# Reading a nanobody interface on a Campylobacter PIN-like domain

The starting design was a 114-residue nanobody (VHH) directed at a PIN-like domain-containing protein from Campylobacter, possibly just one domain of it. Every structure and binding effect described here was predicted by computer rather than measured.

Target sequence: MKAYLIDAENVSPHNFFKNYKVKKEEKNIFYIVGNSHLHFNTRCLKILSKTKYEIFTFDHPSKDYADKIILTLLGILATKKKITDIYIISNDKIFENLEYMYEFFGKEIHLIHIQKEEPFFLKHEKDIIKLLEKAKTKSEFHTLLQKTYQKAATNIYRFIKMNRSELLKTLENA

Starting nanobody: QVQLVESGGGLVQAEGSLRLSCLVSGDTSDVDSIGWYRQAPGKQREFVARIVDEVFINYADSVRGRFTISKDNSKKTLYLQMGSLQPEDTAVYYCRLHKKGRYWGQGTQVTVSS

Backbone model:
């Protein structure tokens, strides 16, 4: 059995779950730790509905509070014979150097870093500018962005409007 | 039941580039992680780069931006593209795979001269 510890104060659960592949023959358990304002999209809920999970929420303002809960869960999981592999989803360096979990308790730790997405505009600037050149209106441009980048389109448009508004001056609604 | 063979090590001048390969033989189903570690003379073996659960890539801070890990599943080969090499990168580089246990390659020597 594999346990997944998600540091929701450090990483968005949906950024992990969008790449997570459900394994039919494995029993996985998820422990999700974050403040009481946790957000889950429908993909997260669909995956969790097929798995065993526990959610630990708190209202404490310290970001280190999630780290304390996760480290406590590691201690509990160290006593569970059925759990051989523990995945920690966090960019926090406090979870590095956990080799002693294997040495003392036989638990392999798999640390997963979730890279912050770079703004899609910066990554895809040439292609976005080509879309801009094809559009005659702001509405057409937004539609082309939605067609090409789907979930990212709103963020790309907002970034351009806030930071590169000169690019939109070539576009008219009339 | 899994064997790992590294290749591509050698001598290279500072600021140079090198690509390491790790050929994986045996049953590659249900792999939890595959990656690269290194050990400099007189030092402990340290993490370099890793692919976890087929999709999640981690790098050590000392190599981030200079090294790129990738794999080709059709060739059963893990790669480490190393750029902007420095003398401090001199080490034996090991391929590591985890699948209900740890598997290590024999290592390949990388020497970076000034």
């Amino acid at each position: 059995m594999k346990a997944y510890l998600i540091d929701a104060e450090n990483v968005s659960p949906h950024n992990f779950f969008k790449n997570y592949k459900v394994k039919k023959e494995e029993k996985n358990i998820f422990y999700i730790v974050g403040n009481s304002h946790l957000h889950f999209n429908t993909r997260c809920l669909k995956i969790l509905s097929k798995t065993k999970y526990e959610i630990f929420t708190f209202d404490h303002p310290s970001k280190d509070y999630a780290d304390k809960i996760i480290l406590t869960l590691l201690g509990i999981l160290a006593t569970k014979k059925k759990i051989t592999d523990i995945y920690i989803i966090s960019n926090d360096k406090i979870f590095e150097n956990l080799e002693y979990m294997y040495e003392f308790f036989g638990k392999e730790i798999h640390l997963i870093h979730i890279q912050k997405e770079e703004p899609f505009f910066l990554k895809h600037e040439k292609d976005i500018i080509k879309l801009l050149e094809k559009a005659k209106t702001k509405s057409e441009f937004h539609t082309l962005l939605q067609k090409t980048y789907q979930k990212a389109a709103t963020n790309i448009y907002r970034f351009i409007k806030m930071n590169r508004s000169e690019l939109l001056k070539t576009l008219e609604n009339a | 039941q899994v064997q790992l063979v590294e290749s591509g090590g050698g001598l290279v001048q500072a600021e140079g580039s090198l690509r390491l390969s790790c050929l994986v033989s045996g049953d590659t189903s249900d792999v939890d992680s595959i990656g690269w570690y290194r050990q400099a003379p007189g030092k402990q073996r340290e993490f370099v780069a890793r692919i976890v659960d087929e999709v999640f890539i981690n790098y050590a801070d000392s190599v981030r931006g200079r090294f790129t890990i990738s794999k080709d599943n059709s060739k059963k080969t893990l790669y480490l593209q190393m750029g902007s090499l420095q003398p401090e990168d001199t080490a034996v580089y090991y391929c590591r795979l985890h699948k209900k246990g740890r598997y290590w390659g024999q290592g390949t020597q990388v020497t970076v001269s000034s």

Numbering runs sequentially along each chain, without an antibody scheme.

The nanobody lay across several target strands and neighbouring helices and loops. Its CDR1 reached target K2 and Y87, while CDR2 covered a largely hydrophobic surface including F16, I112 and I114. CDR3 arginines paired with target E99 and E108, and framework D61 with target K93.

## The surface around target Y87

The first mutant combined S33Q, D53L and G101R. Binder S33 had grazed target H110, D53 had formed a salt bridge with target K23, and G101 had no stable contact. The variant's predicted affinity increased greatly, making it the running best.

Q33 hydrogen-bonded to H110, L53 packed against target Y20 and Y87, and R101 remained unengaged. Binder V55 also gained packing on target N19, while N58 lost its hydrogen bond to the target L111 backbone. Glutamine's reach and leucine's fit against aromatic rings plausibly helped, though their effects were not separated.

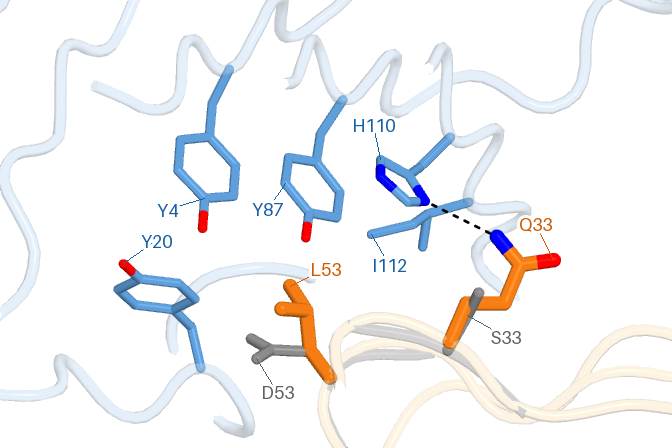
D53L and S33Q near target Y20, Y87 and H110, with the old binder laid onto the new pose (old side chains gray, new ones orange, target residues blue). Throughout, dashed lines are the polar contacts of just the one model drawn; the text goes by what most predictions agree on, which may be fewer bonds.

Next came D32K with R50W. Binder D32 had paired with target K2, hydrogen-bonded to Y87 and packed on Y87 and H110, despite nearby acidic E26 and D85. R50 had packed on target L111 and bonded to its backbone. In silico, affinity declined relative to the running best.

K32 only packed against D85, and W50 scarcely reached L111. Binder F56 gained target Y20 and N58 recovered its L111 bond, but these apparently did not offset losses such as the K2 salt bridge.

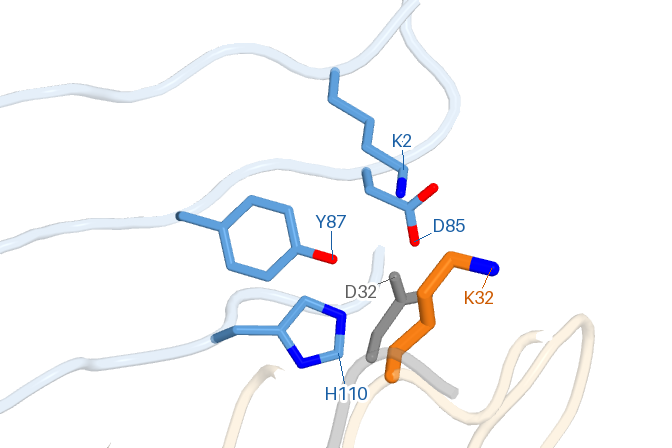
D32K beside target K2, D85, Y87 and H110.

R50D was then paired with V52Y, replacing the L111-binding arginine and a valine packed against target Y87 and I112. The short version: likely worse binding.

D50 made no lasting contact. Y52 kept valine's partners and added packing and a hydrogen bond with target H110, but the pose shifted, separating binder Q33 from H110 and L53 from Y87. The larger ring may have displaced its neighbours.

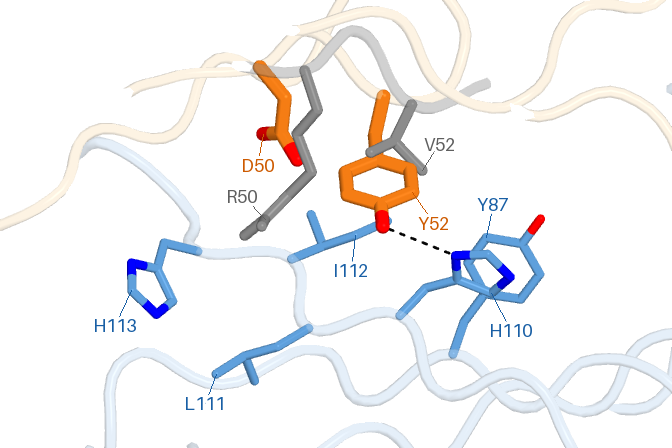
V52Y and R50D near target Y87, H110, L111 and I112.

## The target F16 patch and the adjoining strand

The following mutant carried D32G, F56P and R102H. Besides the aspartate facing target K2, it replaced binder F56, which lay against target F16, N19, I112 and I114, and R102, which packed on target Y102 and paired with E108. With these substitutions, binding was predicted to weaken sharply.

No reliable pose emerged, so new contacts could not be read. Contacts from all three loops had been put at risk together.

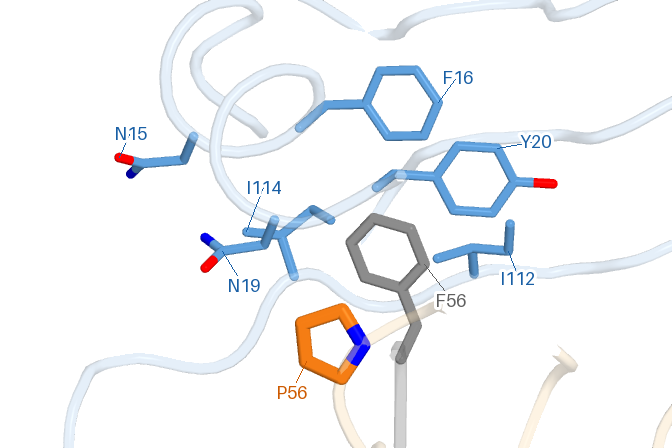
F56P among target F16, N19, I112 and I114.

D32Q with F56Q put neutral amides in place of that same aspartate and aromatic ring. What came out was a steep decline in modelled binding, with no dependable placement. Glutamine offers neither a charge for target K2 nor a broad nonpolar face for the F16 patch, and either could have mattered.

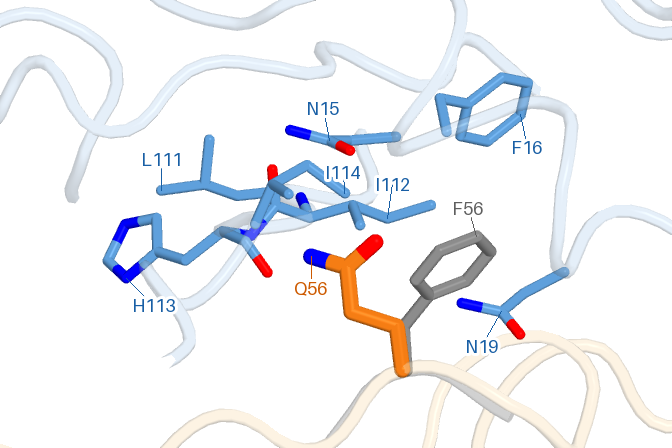
F56Q near target F16, I112 and I114, with the variant laid onto the earlier pose.

N58S and H98D came next. Binder N58 had packed on target H113 and bonded to its backbone, while H98 had rested against target E108 and H110. Predicted affinity decreased greatly, and the pose was uncertain. Serine may have been too short to reach the backbone, and aspartate may have been repelled by E108.

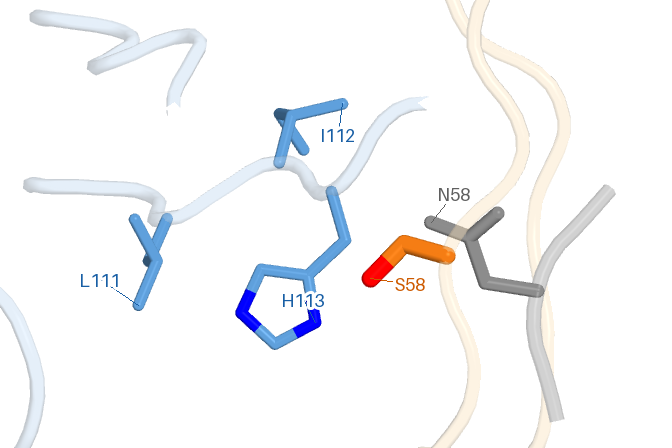
N58S beside target L111, I112 and H113.

D30Y was tried with F56V. Binder D30 had formed a salt bridge with target K23, close to acidic E25 and E26, and F56 had covered the F16 patch. Computed affinity fell far below the running best, without a trustworthy pose. Valine, though hydrophobic, probably covered too little of the patch.

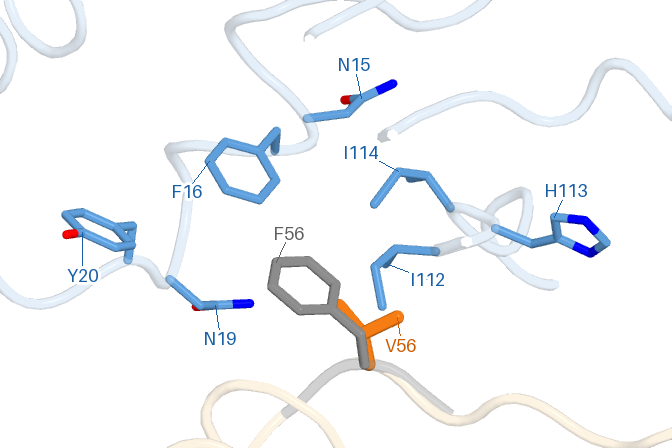
F56V near target F16, N19, I112 and I114.

## The hydrophobic surface and its charged borders

L53I and R96P changed the leucine on target Y20 and Y87 and an arginine paired with target E108. The verdict: likely much worse binding.

I53 kept both tyrosines and added target I112. P96 made no stable contact, binder H98 lost E108 and H110, and R102 lost target Y102. With the losses concentrated in CDR3, proline seemed the likelier cause, removing a charge and perhaps distorting the loop.

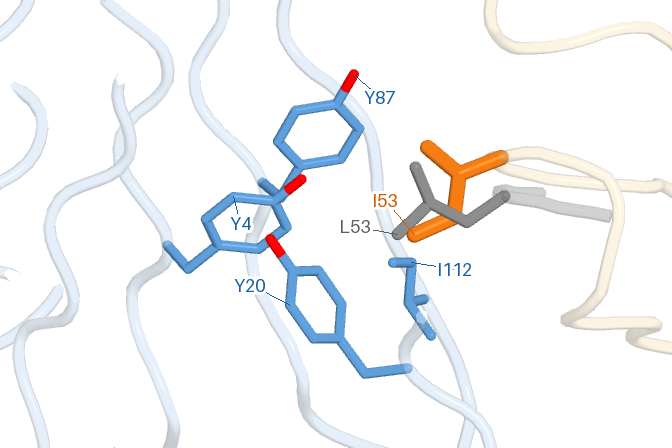
L53I among target Y4, Y20, Y87 and I112.

Q33T was combined with F56V, altering the hydrogen-bond partner of target H110 and the ring on the F16 patch. Binding was expected to weaken greatly, and the binder could not be placed reliably. Threonine might not reach H110, but F56V had now accompanied the same result with different partners.

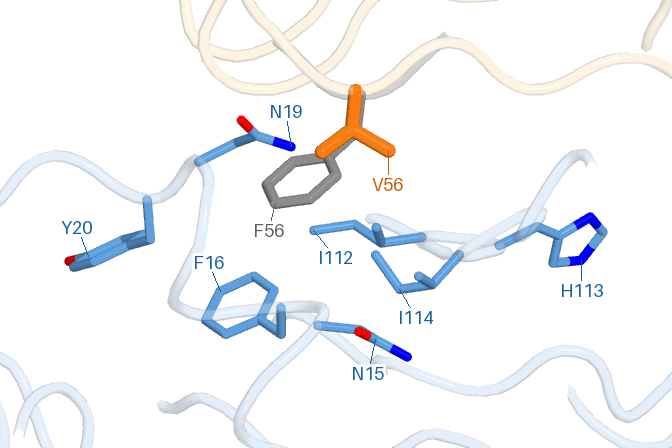
F56V against target F16, Y20, I112 and I114.

V52R and H98F replaced the valine on target Y87 and I112 and the histidine on target E108 and H110. Introducing them brought a large predicted decline and an unresolved pose. A long, charged arginine seemed ill-suited to valine's nonpolar site, leaving phenylalanine's own effect unknown.

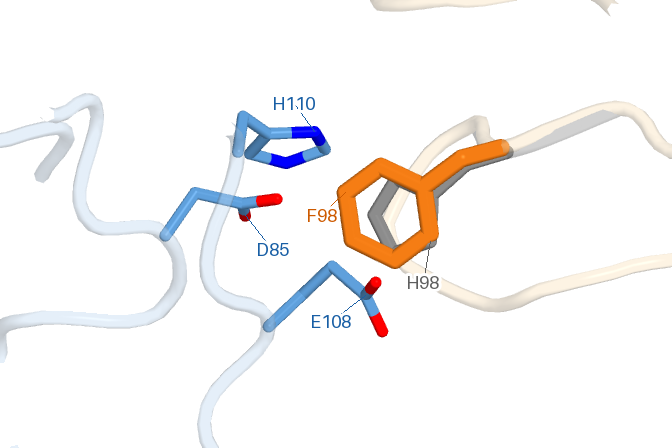
H98F near target D85, E108 and H110, with the variant laid onto the earlier pose.

D30W and F56N again changed the partner of target K23 and the ring on the F16 patch. Modelled affinity decreased greatly, with no credible pose. A small polar asparagine was probably a poor substitute for the ring.

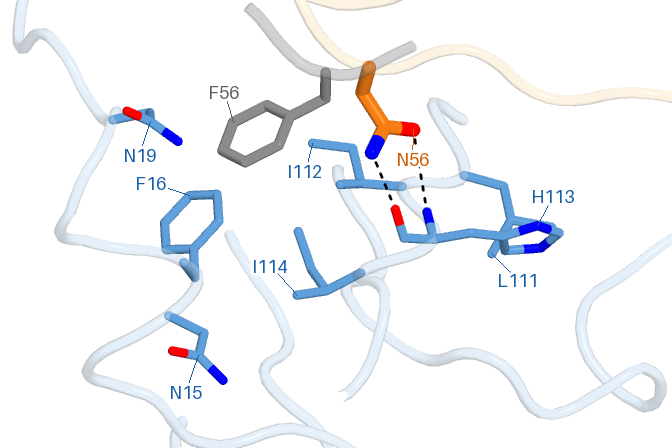
F56N near target F16, N19, I112 and I114.

## The target K23 loop and the CDR2 contacts

D30N and R50T replaced the aspartate near target K23, E25 and E26 and the arginine on target L111. In silico, affinity improved, and this mutant became the running best.

N30 only brushed K23 and E25, T50 had no persistent contact, and binder N58 regained its bond to the L111 backbone. Relieving repulsion from the glutamates may have outweighed the lost salt bridge, although R50T could also have contributed. Evidently the arginine was dispensable.

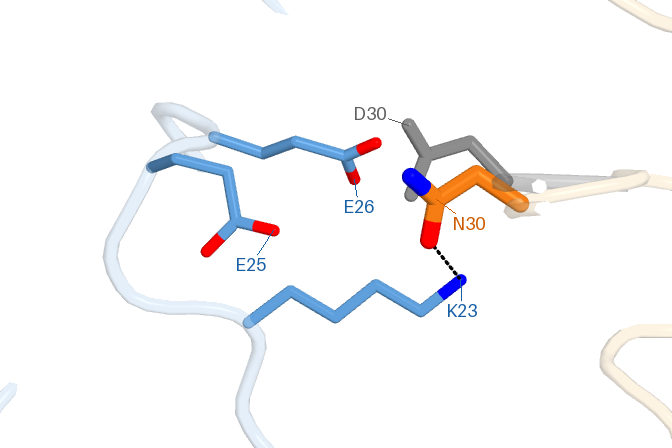
D30N beside target K23, E25 and E26.

N30D reversed one of those substitutions, giving up light contact with target K23 and E25, while F56R replaced the ring on the F16 patch. In short: likely far worse binding. No convincing pose remained. Restored repulsion may have hurt, but a charge on the hydrophobic patch was the stronger suspect.

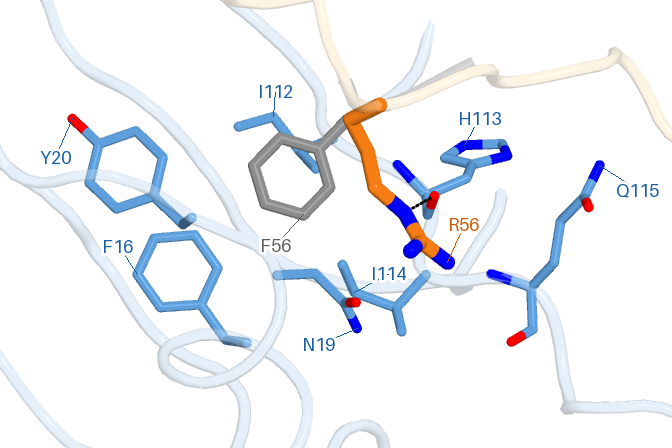
F56R near target F16, Y20, I112 and I114.

D32S, F56L and N58F together altered the contacts with target K2 and Y87, the F16 patch, and the L111 and H113 backbone. Binding was predicted to weaken greatly, and the pose was indeterminate. Leucine preserved hydrophobicity, but serine had no charge and phenylalanine no hydrogen-bonding side chain, so the cause remained ambiguous.

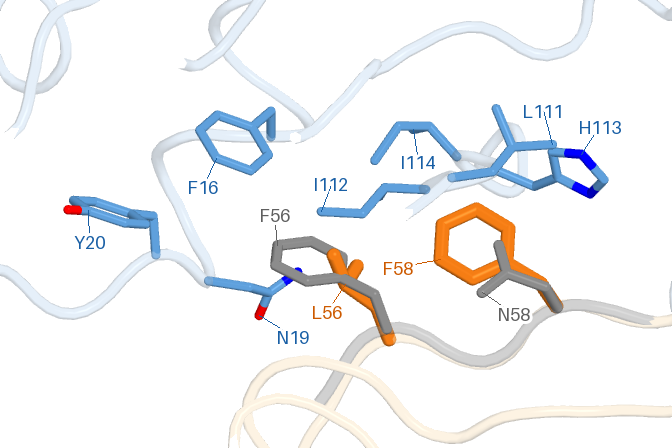
F56L and N58F near target F16, I112 and H113, with the variant laid onto the earlier pose.

## The strands bearing target D85 and E108

L53I with R96P was retried on the updated running best, where L53 still touched target Y20 and Y87 and R96 paired with target E108. The result was a large drop in computed binding.

I53 again added target I112, and P96 lacked a stable partner. The pose shifted, and binder R102 lost target E99, Y102 and E108, again suggesting a disturbed CDR3.

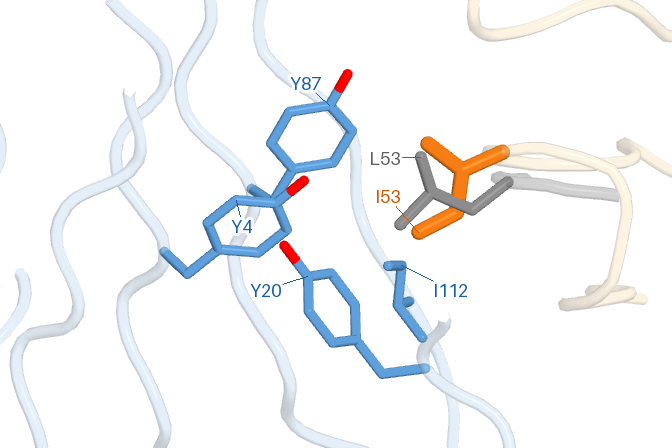
L53I beside target Y20, Y87 and I112.

Another mutant combined D32H, I57V and N58L. Binder D32 had held target K2 and Y87, I57 had skimmed target H113, and N58 had bonded to the L111 and H113 backbone. Predicted affinity decreased greatly, leaving no reliable pose. Losing the polar contacts at 32 and 58 seemed more consequential than trimming I57.

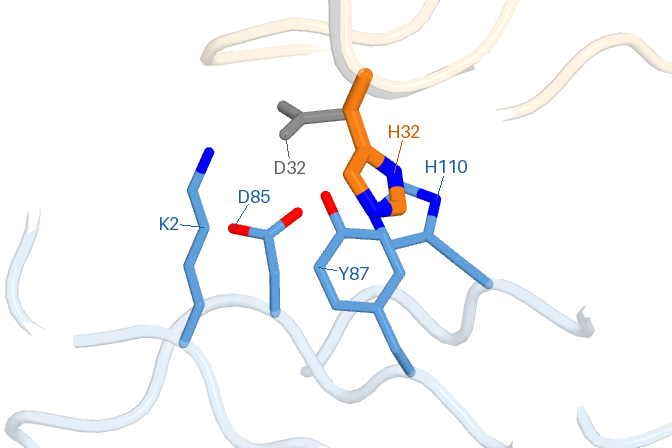
D32H near target K2, D85, Y87 and H110, with the variant laid onto the earlier pose.

N30Q and H98Y replaced the asparagine brushing target K23 and E25 and the histidine on target E108 and H110. In silico, affinity improved over the running best, and both were kept.

Q30 stayed peripheral. Y98 retained histidine's packing while also packing against and hydrogen-bonding to target D85. That made tyrosine the more plausible contributor, though it was never tested alone.

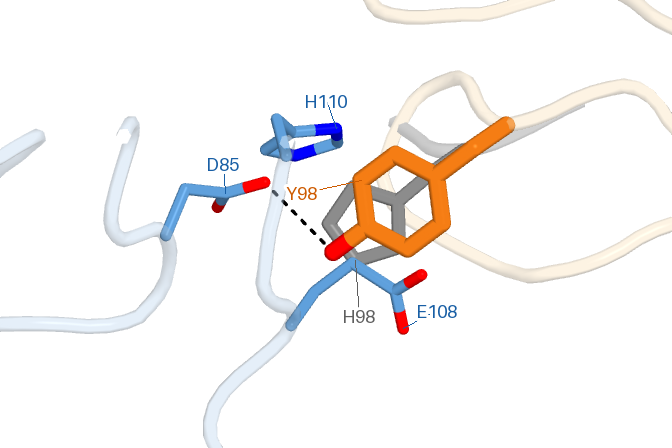
H98Y beside target D85, E108 and H110.

## The whole interface

This last mutant was the best overall, carrying D30Q, S33Q, R50T, D53L, H98Y and G101R. Its predicted binding was far better than the start's, and its interface was modelled with confidence.

Final nanobody: QVQLVESGGGLVQAEGSLRLSCLVSGDTSQVDQIGWYRQAPGKQREFVATIVLEVFINYADSVRGRFTISKDNSKKTLYLQMGSLQPEDTAVYYCRLYKKRRYWGQGTQVTVSS

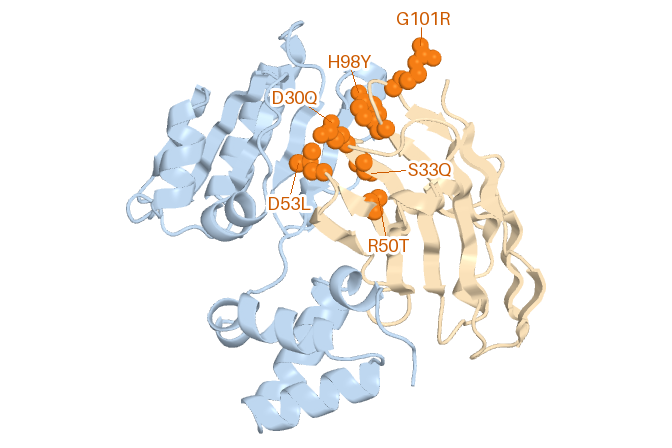
The final complex, with the target pale blue, the binder pale orange and side chains differing from the start as orange spheres.

Because substitutions always came in groups, the lessons for single positions are inferences. The predictions favored a nonpolar CDR2 core: phenylalanine at binder 56 on the target F16 patch, compact valine at 52, and leucine at 53 against target Y20 and Y87.

Around it, they favored matched polar partners: binder D32 for target K2 and Y87, Q33 for H110, N58 for the L111 and H113 backbone, and Y98 for D85. Arginines at 96 and 102 suited target E108, and binder D61 kept its pairing with target K93. A neutral amide suited position 30 near the target's glutamates, and threonine sufficed at 50.

The predictions argued against replacing F56, whose every substitution came with a large loss, and against removing D32 or N58, enlarging V52, or introducing proline at 96 or aspartate at 98.